Target, the MGS-like domain of the bifunctional purine biosynthesis protein PurH from Prochlorococcus marinus subsp. pastoris: MSPLALVSVSDKKNIIPFCTELVEKFNYKILSSGGTAKHLMEAKIPVIKVADFTNSPEILGGRVKTLHPKIHGGILAKRTDEEHKKDIEAYDLELIELVVVNLYPFKKTVEKGSKWEDAIENIDIGGPSMIRSAAKNHKDVSVLV

Starting binder, a 71-residue minibinder: MDEFEIDKNIDIARASKGNSRNLKVVIRFLLPDEKLFEKIVSKLSKIKEDDPNFEEKMEEVLELVKELASQ

Folding the sequences together gives this model.
């Protein structure tokens, strides 16, 4: 069974060769959303969209994409913990072994003198949350930033 | 990749040593040169999971990766 890698990057430089190797050399399936997913699919890399994975659309203008129990449950579930195994089966969690995230460039946006509304909308929530979940479960999940 | 990012990714590799696939992905990220990567993979294949010196041998490989990535 192929392991699952969640890929969500704001800087898309070199992501195509990297994800090609993830699929072809390392046998990952790739889970992704938004512009990252579009970019990968244009390069003909097989991608599972987050919205299809969670069976939940992106909502609130994209503020809620990866903030979902199936995403964080897939990252946070300890693979050898018996109580977690019960939840994995009961809630049909699909496990995520690798998280690839580079953070949104909030500082650069603020330094350009953006309006207050633009600065607020550039606060990245999903990326840091996934990084924190992967770090908390570092024995089972690797994170590349 | 600067020295800070190399150190960070070496720490990630160290945390990944219980998952051979993930470890190799992190090392691949640190070593874009395919020949250097394959040399490291060969060294990793010689470290048995039940080796009494597993931790020491793994640290030796990670130090080599760090040195190669710094070039």
């Amino acid at each position: 069974m192929s392991p699952l890698a969640l890929v969500s990057v704001s800087d898309k430089k070199n992501i195509i060769p990297f994800c090609t190797e993830l699929v072809e050399k390392f046998n990952y399936k790739i889970l992704s959303s938004g512009g990252t997913a579009k970019h990968l699919m244009e390069a003909k890399i097989p991608v599972i969209k987050v919205a299809d994975f969670t069976n939940s659309p992106e909502i609130l203008g994209g503020r809620v994409k990866t903030l979902h129990p199936k995403i964080h449950g897939g990252i946070l579930a300890k693979r050898t913990d018996e109580e977690h195994k019960k939840d994995i089966e009961a809630y049909d969690l699909e496990l995520i072994e690798l998280v690839v995230v580079n953070l949104y460039p909030f500082k650069k946006t603020v330094e350009k003198g953006s309006k207050w509304e633009d600065a607020i909308e550039n606060i990245d929530i999903g990326g840091p949350s996934m990084i924190r979940s992967a770090a908390k479960n570092h024995k089972d999940v690797s994170v590349l930033v | 990749m600067d020295e800070f990012e190399i150190d960070k990714n070496i720490d990630i590799a160290r945390a990944s040593k219980g998952n051979s696939r993930n470890l190799k992905v992190v090392i691949r990220f640190l070593l874009p040169d395919e020949k250097l990567f394959e040399k490291i993979v060969s060294k990793l294949s010689k470290i048995k999971e039940d080796d009494p010196n597993f931790e020491e041998k793994m640290e030796e490989v990670l130090e080599l990766v760090k040195e190669l990535a710094s070039q």

The site on the target was a hydrophobic patch formed by helix residues Phe18, Leu22 and Phe26, loop residue Tyr28, and strand residues Val143 and Leu144, bordered by polar Glu21, Lys25, Glu97 and Ser142. The binder laid its second helix across the patch, with its first helix beside the strand and its third near the target's helix. All structures and outcomes described here were computed, and none was measured.

Each mutant was built on the best design so far, called the reference, and compared with it. Mutations were kept only where stated. Below, residues belong to the binder unless marked as the target's.

The first mutant had arginine in place of Ala15, which grazed target His138, and isoleucine in place of loop residue Asn19, which hydrogen-bonded to target Glu97. Predicted binding after these mutations was much weaker. No reliable bound structure emerged. Isoleucine's side chain cannot form that hydrogen bond, though the bulky arginine may also have contributed.

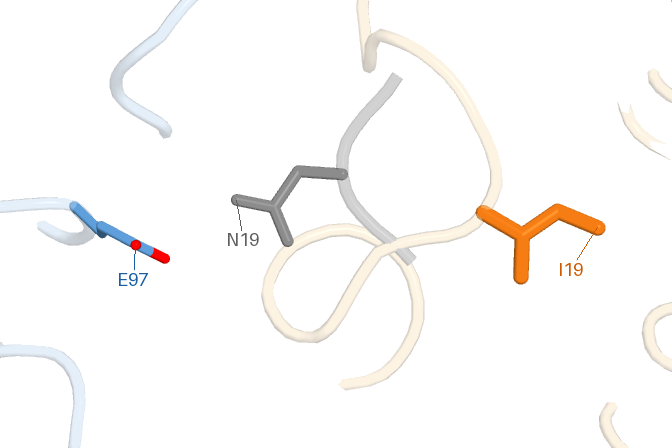
Isoleucine in place of Asn19, overlaid on the reference pose by target Glu97, with the old side chain gray, the new one orange and target residues blue. In every panel, a dashed line is a polar contact in that particular model; the text goes by what most predictions agree on, which may be fewer bonds.

Next, the first helix took tyrosine in place of Asn9, which brushed target Leu144, and glycine in place of Ser16, a hydrogen-bond partner of target Ser142. Relative to the reference, this made a poorer predicted binder. Tyr9 lay against target Leu144 and bonded to the backbone of target Val145, but Gly16 made no lasting contact, and Val25 and Val26 each lost some packing. The missing serine bond and glycine's flexibility may have outweighed the gains.

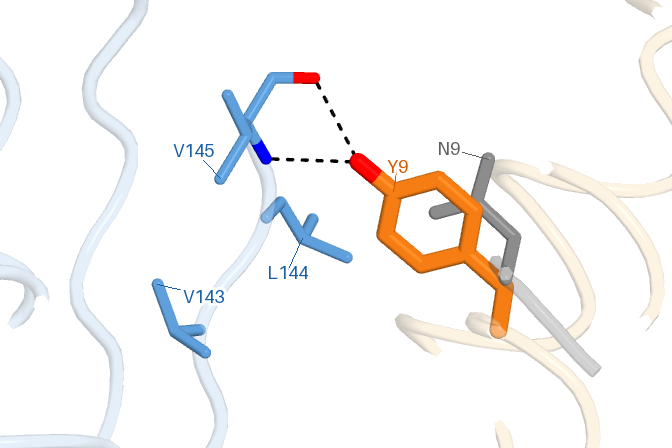
Tyrosine in place of Asn9, with target Val143, Leu144 and Val145.

The third mutant had glutamate in place of Ala15, near target His138; aspartate in place of Asn22, which hydrogen-bonded to target Tyr28, Ser142 and the Glu97 backbone; and alanine in place of Val25, which sat among target Phe18, Leu22, Phe26 and Tyr28. Versus the reference, it was predicted to bind far worse. The model could not place it confidently. Aspartate lacks asparagine's hydrogen-bond donor and alanine fills less space, so both polar and hydrophobic anchoring probably suffered.

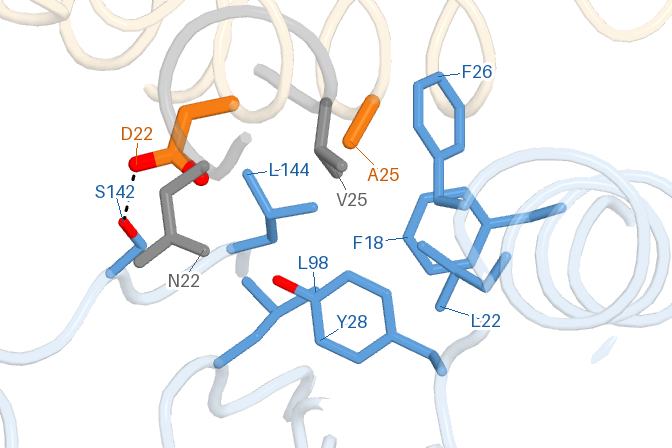
Alanine in place of Val25 and aspartate in place of Asn22, with target Phe18, Leu22, Phe26, Tyr28 and Ser142.

Tyrosine in place of Arg21 was paired with leucine in place of Phe37. Both old residues touched target Phe26, and the arginine also bonded to that residue's backbone and met target Pro3 and Tyr28. Per the model, the pair probably lowered affinity sharply. The binding pose was uncertain, perhaps because two supports around target Phe26 changed at once.

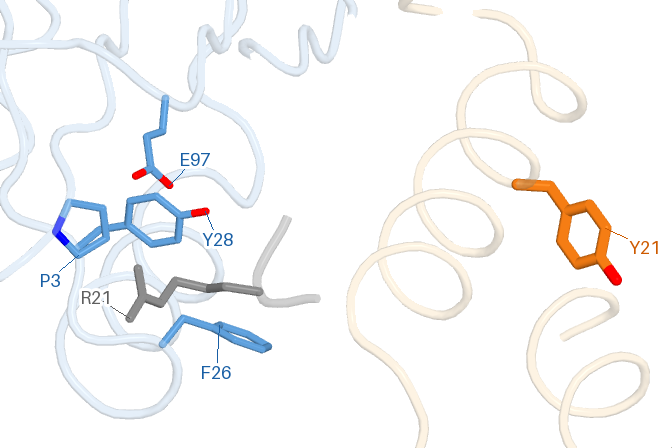
Tyrosine in place of Arg21, overlaid on the reference pose, with target Pro3, Phe26, Tyr28 and Glu97.

The fifth mutant had leucine in place of Lys24, which skimmed target Phe26; tyrosine in place of Phe29, which rested on target Leu144; and glutamate in place of Leu64, off the interface in the fourth helix. Computed binding afterwards was weaker. Leu24 settled against target Phe26 and Tyr29 against target Phe18. These contacts did not clearly explain the decline; a charge at position 64 might have disturbed the binder's own fold.

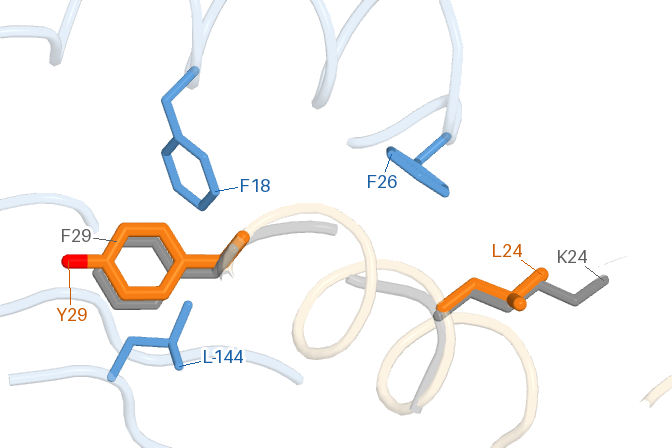
Tyrosine in place of Phe29 and leucine in place of Lys24, with target Phe18, Phe26 and Leu144.

Then came phenylalanine in place of Asn9 and alanine in place of Val26, both neighbours of target Leu144, with glutamate in place of Arg28, which formed a salt bridge with target Glu21 and touched target Phe26. Relative to the reference, the result was a much poorer binder in the prediction. It had no dependable pose. The charge reversal probably turned attraction into repulsion, while alanine offered less packing surface.

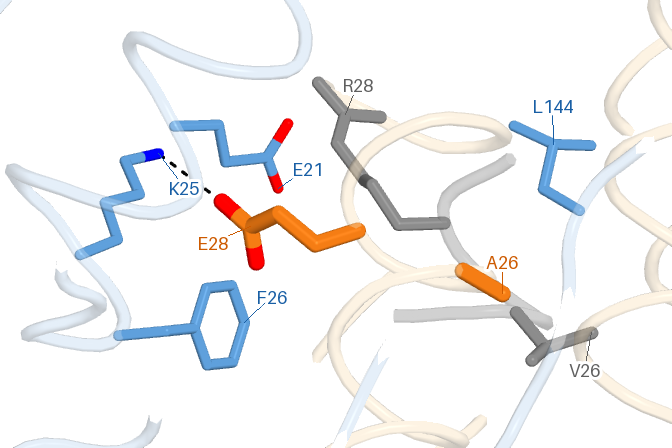
Glutamate in place of Arg28 and alanine in place of Val26, with target Glu21, Lys25, Phe26 and Leu144.

The seventh mutant had asparagine in place of Ala15, which only just reached target His138, and arginine in place of Lys17, which had no steady partner on the target. Versus the reference, it was predicted to bind better. Asn15 packed against target His138 while Arg17 stayed clear, so the longer reach at position 15 was the likelier cause, although it was not tested alone. Both mutations were carried into the new reference.

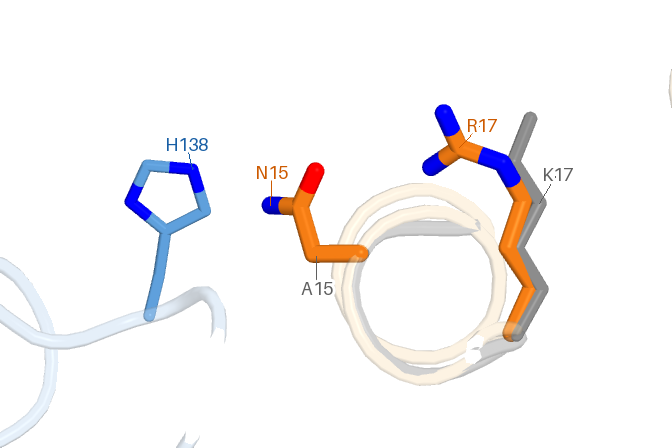
Asparagine in place of Ala15 and arginine in place of Lys17, with target His138.

Tyrosine in place of Arg21, the residue beside target Pro3, Phe26 and Tyr28, was next combined with aspartate in place of Glu34, which lightly touched target Lys25 from the third helix. Per the model, this probably cut affinity greatly. Tyr21 met target Pro3 and Glu97 and bonded to the backbone of target Met1, while Asp34 lay near target Glu21. Repulsion between those two acids, or loss of the arginine's charge, could have been responsible.

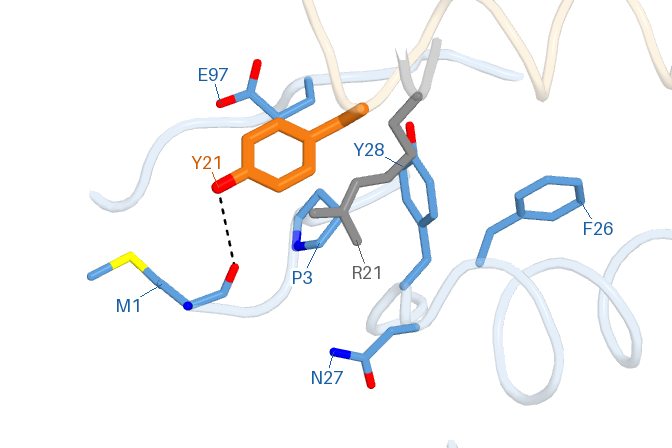
Tyrosine in place of Arg21, with target Met1, Pro3, Phe26, Tyr28 and Glu97.

The ninth mutant had valine in place of Asn15, leucine in place of Val26 and tyrosine in place of Phe37, whose respective partners had been target His138, Leu144 and Phe26. Modelled binding after the changes was much weaker. No convincing complex was found. Leucine may have crowded the target's strand, but the three effects could not be separated.

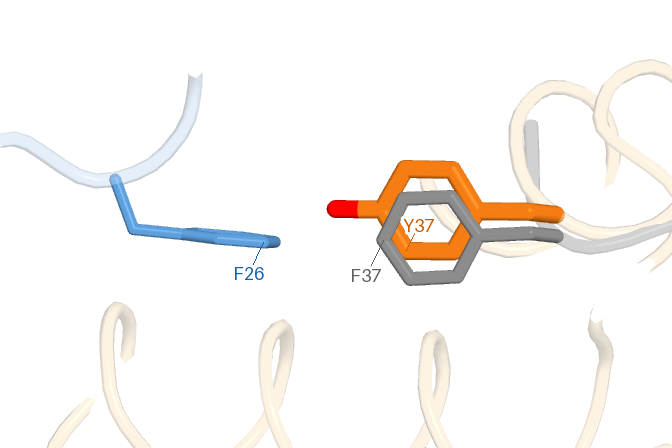
Tyrosine in place of Phe37, with target Phe26.

Alanine in place of Val25, at the centre of the hydrophobic contact, came with glycine in place of Asp50 and aspartate in place of Asn53, both loop residues outside the interface. Relative to the reference, these made a poorer predicted binder. Ala25 only grazed target Phe18, Leu22, Phe26, Tyr28 and Leu98. Added packing by Lys24 and Arg28 apparently did not make up for the underfilled pocket.

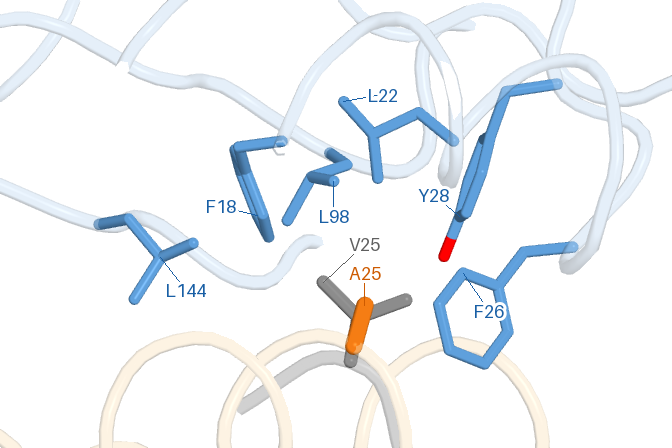
Alanine in place of Val25, with target Phe18, Leu22, Phe26, Tyr28 and Leu98.

The eleventh mutant had phenylalanine in place of Asn19, the partner of target Glu97; alanine in place of Arg21, which lay on target Pro3, Phe26 and Tyr28; and glutamate in place of Lys24, at the edge of target Phe26. Versus the reference, it was expected to bind far worse. Its position on the target was unresolved. Removing hydrogen-bond donors and positive charge plausibly suited this acidic rim poorly.

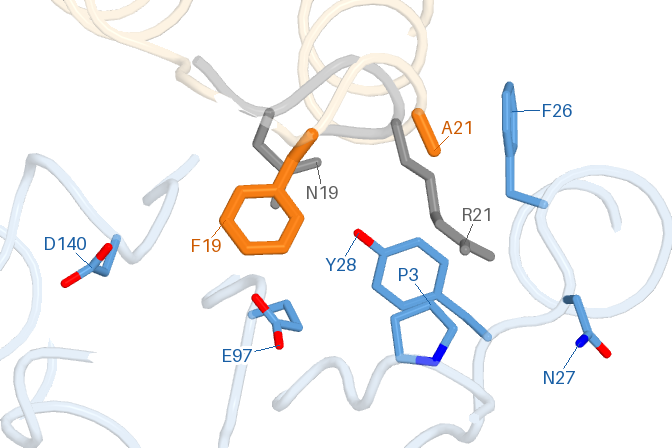
Alanine in place of Arg21 and phenylalanine in place of Asn19, with target Pro3, Phe26, Tyr28, Glu97 and Asp140.

Lysine in place of Ser16, which bonded to target Ser142, was tried with tryptophan in place of Phe37, which leaned on target Phe26. Per the model, affinity probably fell steeply. There was no trustworthy pose to inspect, but either larger side chain might have pushed the surfaces apart.

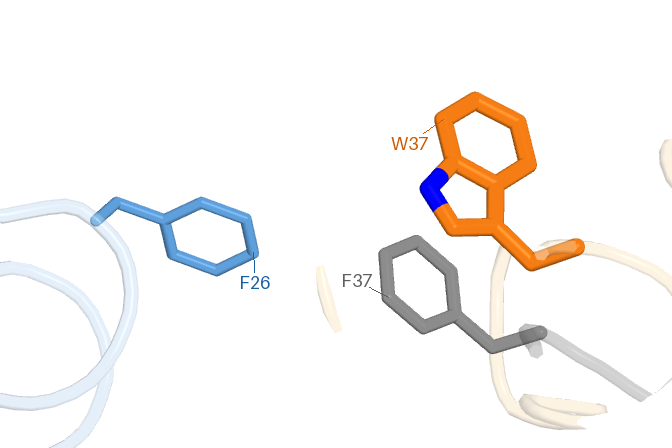
Tryptophan in place of Phe37, overlaid on the reference pose, with target Phe26.

The thirteenth mutant had serine in place of Ile12, which touched target Val143; tyrosine in place of Phe29, by then against target Phe18 and Leu144; and tyrosine in place of Phe37, on target Phe26. Predicted binding afterwards was much stronger, and all three mutations entered the reference.

Ser12 kept the packing on target Val143 and added a hydrogen bond to its backbone, while Asn9 now met target Leu144 and bonded to the backbone of target Val145. Tyr29 also reached target Val100, whereas Tyr37 hardly touched target Phe26. Arg21 gained a salt bridge to target Glu97, as the earlier hydrogen bonds of Asn19 and Arg21 disappeared. Each tyrosine had appeared in a losing mutant, which hinted that the small, polar serine mattered, perhaps by letting the first helix settle against the strand. No mutant isolated its effect.

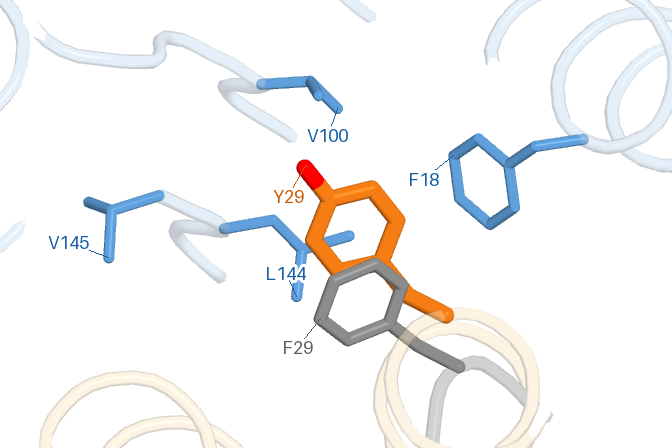
Tyrosine in place of Phe29, with target Phe18, Val100, Leu144 and Val145.

Next were isoleucine in place of Ser12, the partner of target Val143; lysine in place of Arg21, which engaged target Pro3 and Glu97; and leucine in place of Val26, on target Leu144. Relative to the reference, they made a far poorer binder by prediction. No clear binding mode remained. Losing the serine's backbone bond was one likely cost, and lysine's shorter reach or leucine's bulk may have added to it.

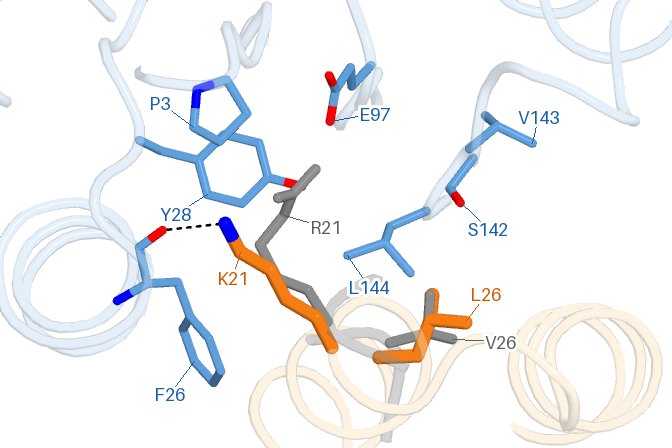
Lysine in place of Arg21 and leucine in place of Val26, with target Pro3, Glu97, Val143 and Leu144.

The fifteenth mutant had serine in place of Asn9, which held target Leu144 and Val145; tyrosine in place of Arg21, the partner of target Pro3 and Glu97; and arginine in place of Lys24, now resting on target Phe26. Versus the reference, it was computed to bind much worse. It could not be positioned with confidence. Tyrosine could not preserve the salt bridge, and serine was perhaps too short for the backbone bond.

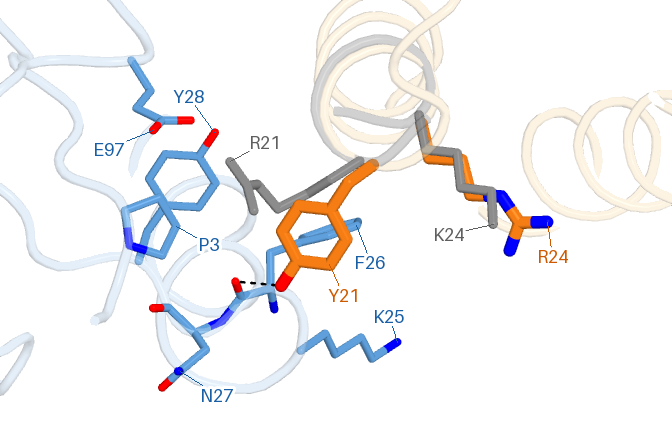
Tyrosine in place of Arg21 and arginine in place of Lys24, with target Pro3, Lys25, Phe26 and Glu97.

Valine in place of Ser12, which bonded to the backbone of target Val143, accompanied leucine in place of Arg28, which paired with target Glu21. Per the model, these probably lowered affinity by a wide margin. Val12 touched target Leu144, and Leu28 touched target Phe18 and Glu21, but Asn15, Ser16 and Asn22 lost their respective links to target His138, Ser142 and Tyr28. Exchanging two polar anchors for hydrophobic contacts seemed to have shifted the binder.

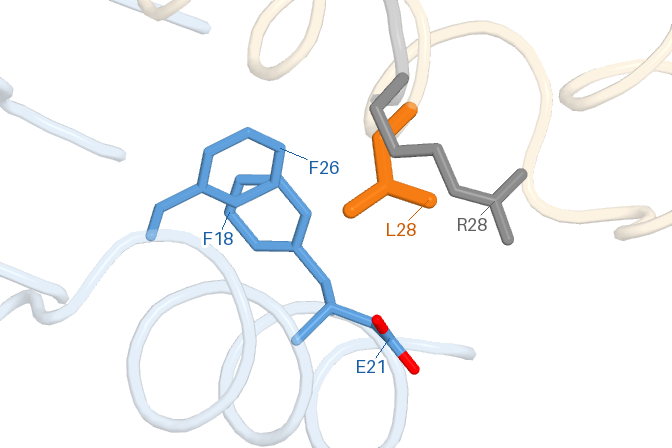
Leucine in place of Arg28, with target Phe18, Glu21 and Phe26.

The seventeenth mutant had histidine in place of Glu5, which lay against target Val145, and methionine in place of Arg28, the salt-bridge partner of target Glu21. Modelled binding after these mutations was weaker. His5 kept the old contact, and Met28 spread over target Phe18, Glu21 and Phe26. That packing was probably worth less than the charge pair it replaced.

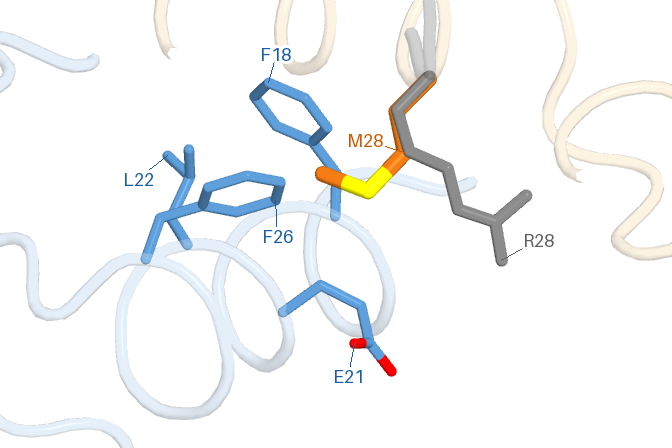
Methionine in place of Arg28, with target Phe18, Glu21, Leu22 and Phe26.

Methionine in place of Val25, which nestled among target Phe18, Leu22, Phe26 and Leu98, was combined with arginine in place of Tyr37, at the fringe of target Phe26. Relative to the reference, this gave a much poorer predicted binder. Met25 packed with target Leu22, Tyr28 and Leu98 but neither phenylalanine, and Asn15 left target His138. A poor fit of the longer side chain may have outweighed a new salt bridge from Arg37 to target Glu21.

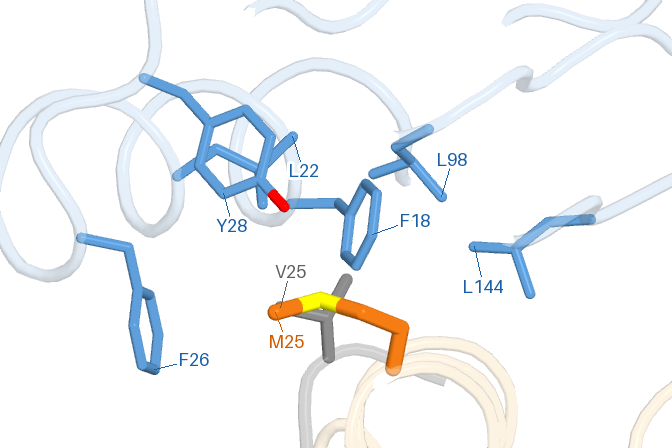
Methionine in place of Val25, with target Phe18, Leu22, Phe26, Tyr28 and Leu98.

The best design overall was the thirteenth mutant, predicted to bind far better than the start, with a confidently modelled interface. It carried serine in place of Ile12, asparagine in place of Ala15, arginine in place of Lys17, and tyrosine in place of both Phe29 and Phe37.

Final binder: MDEFEIDKNIDSARNSRGNSRNLKVVIRYLLPDEKLYEKIVSKLSKIKEDDPNFEEKMEEVLELVKELASQ

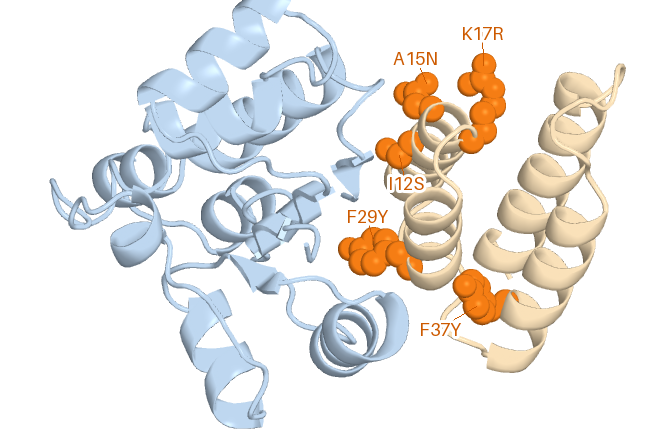
The final complex, with the target pale blue, the binder pale orange and side chains that differ from the start as orange spheres.

Because mutations always came in groups, preferences at single positions remained inferences. The predictions favored a closely fitted hydrophobic centre on the second helix: valine at 25 among target Phe18, Leu22, Phe26 and Leu98, valine at 26 on target Leu144, and an aromatic ring at 29 over target Phe18, Val100 and Leu144. Around it they favored arginines at 21 and 28 for target Glu97 and Glu21, and asparagine at 22 for target Tyr28 and Ser142. On the first helix they favored compact polar side chains, with Asn9 and Ser12 bonding to the target's backbone, Ser16 bonding to target Ser142, and Asn15 reaching target His138. They argued against shrinking or enlarging the central valines, replacing either interface arginine, adding negative charge near the target's glutamates, and trading the rim's hydrogen bonds and salt bridges for extra hydrophobic contact.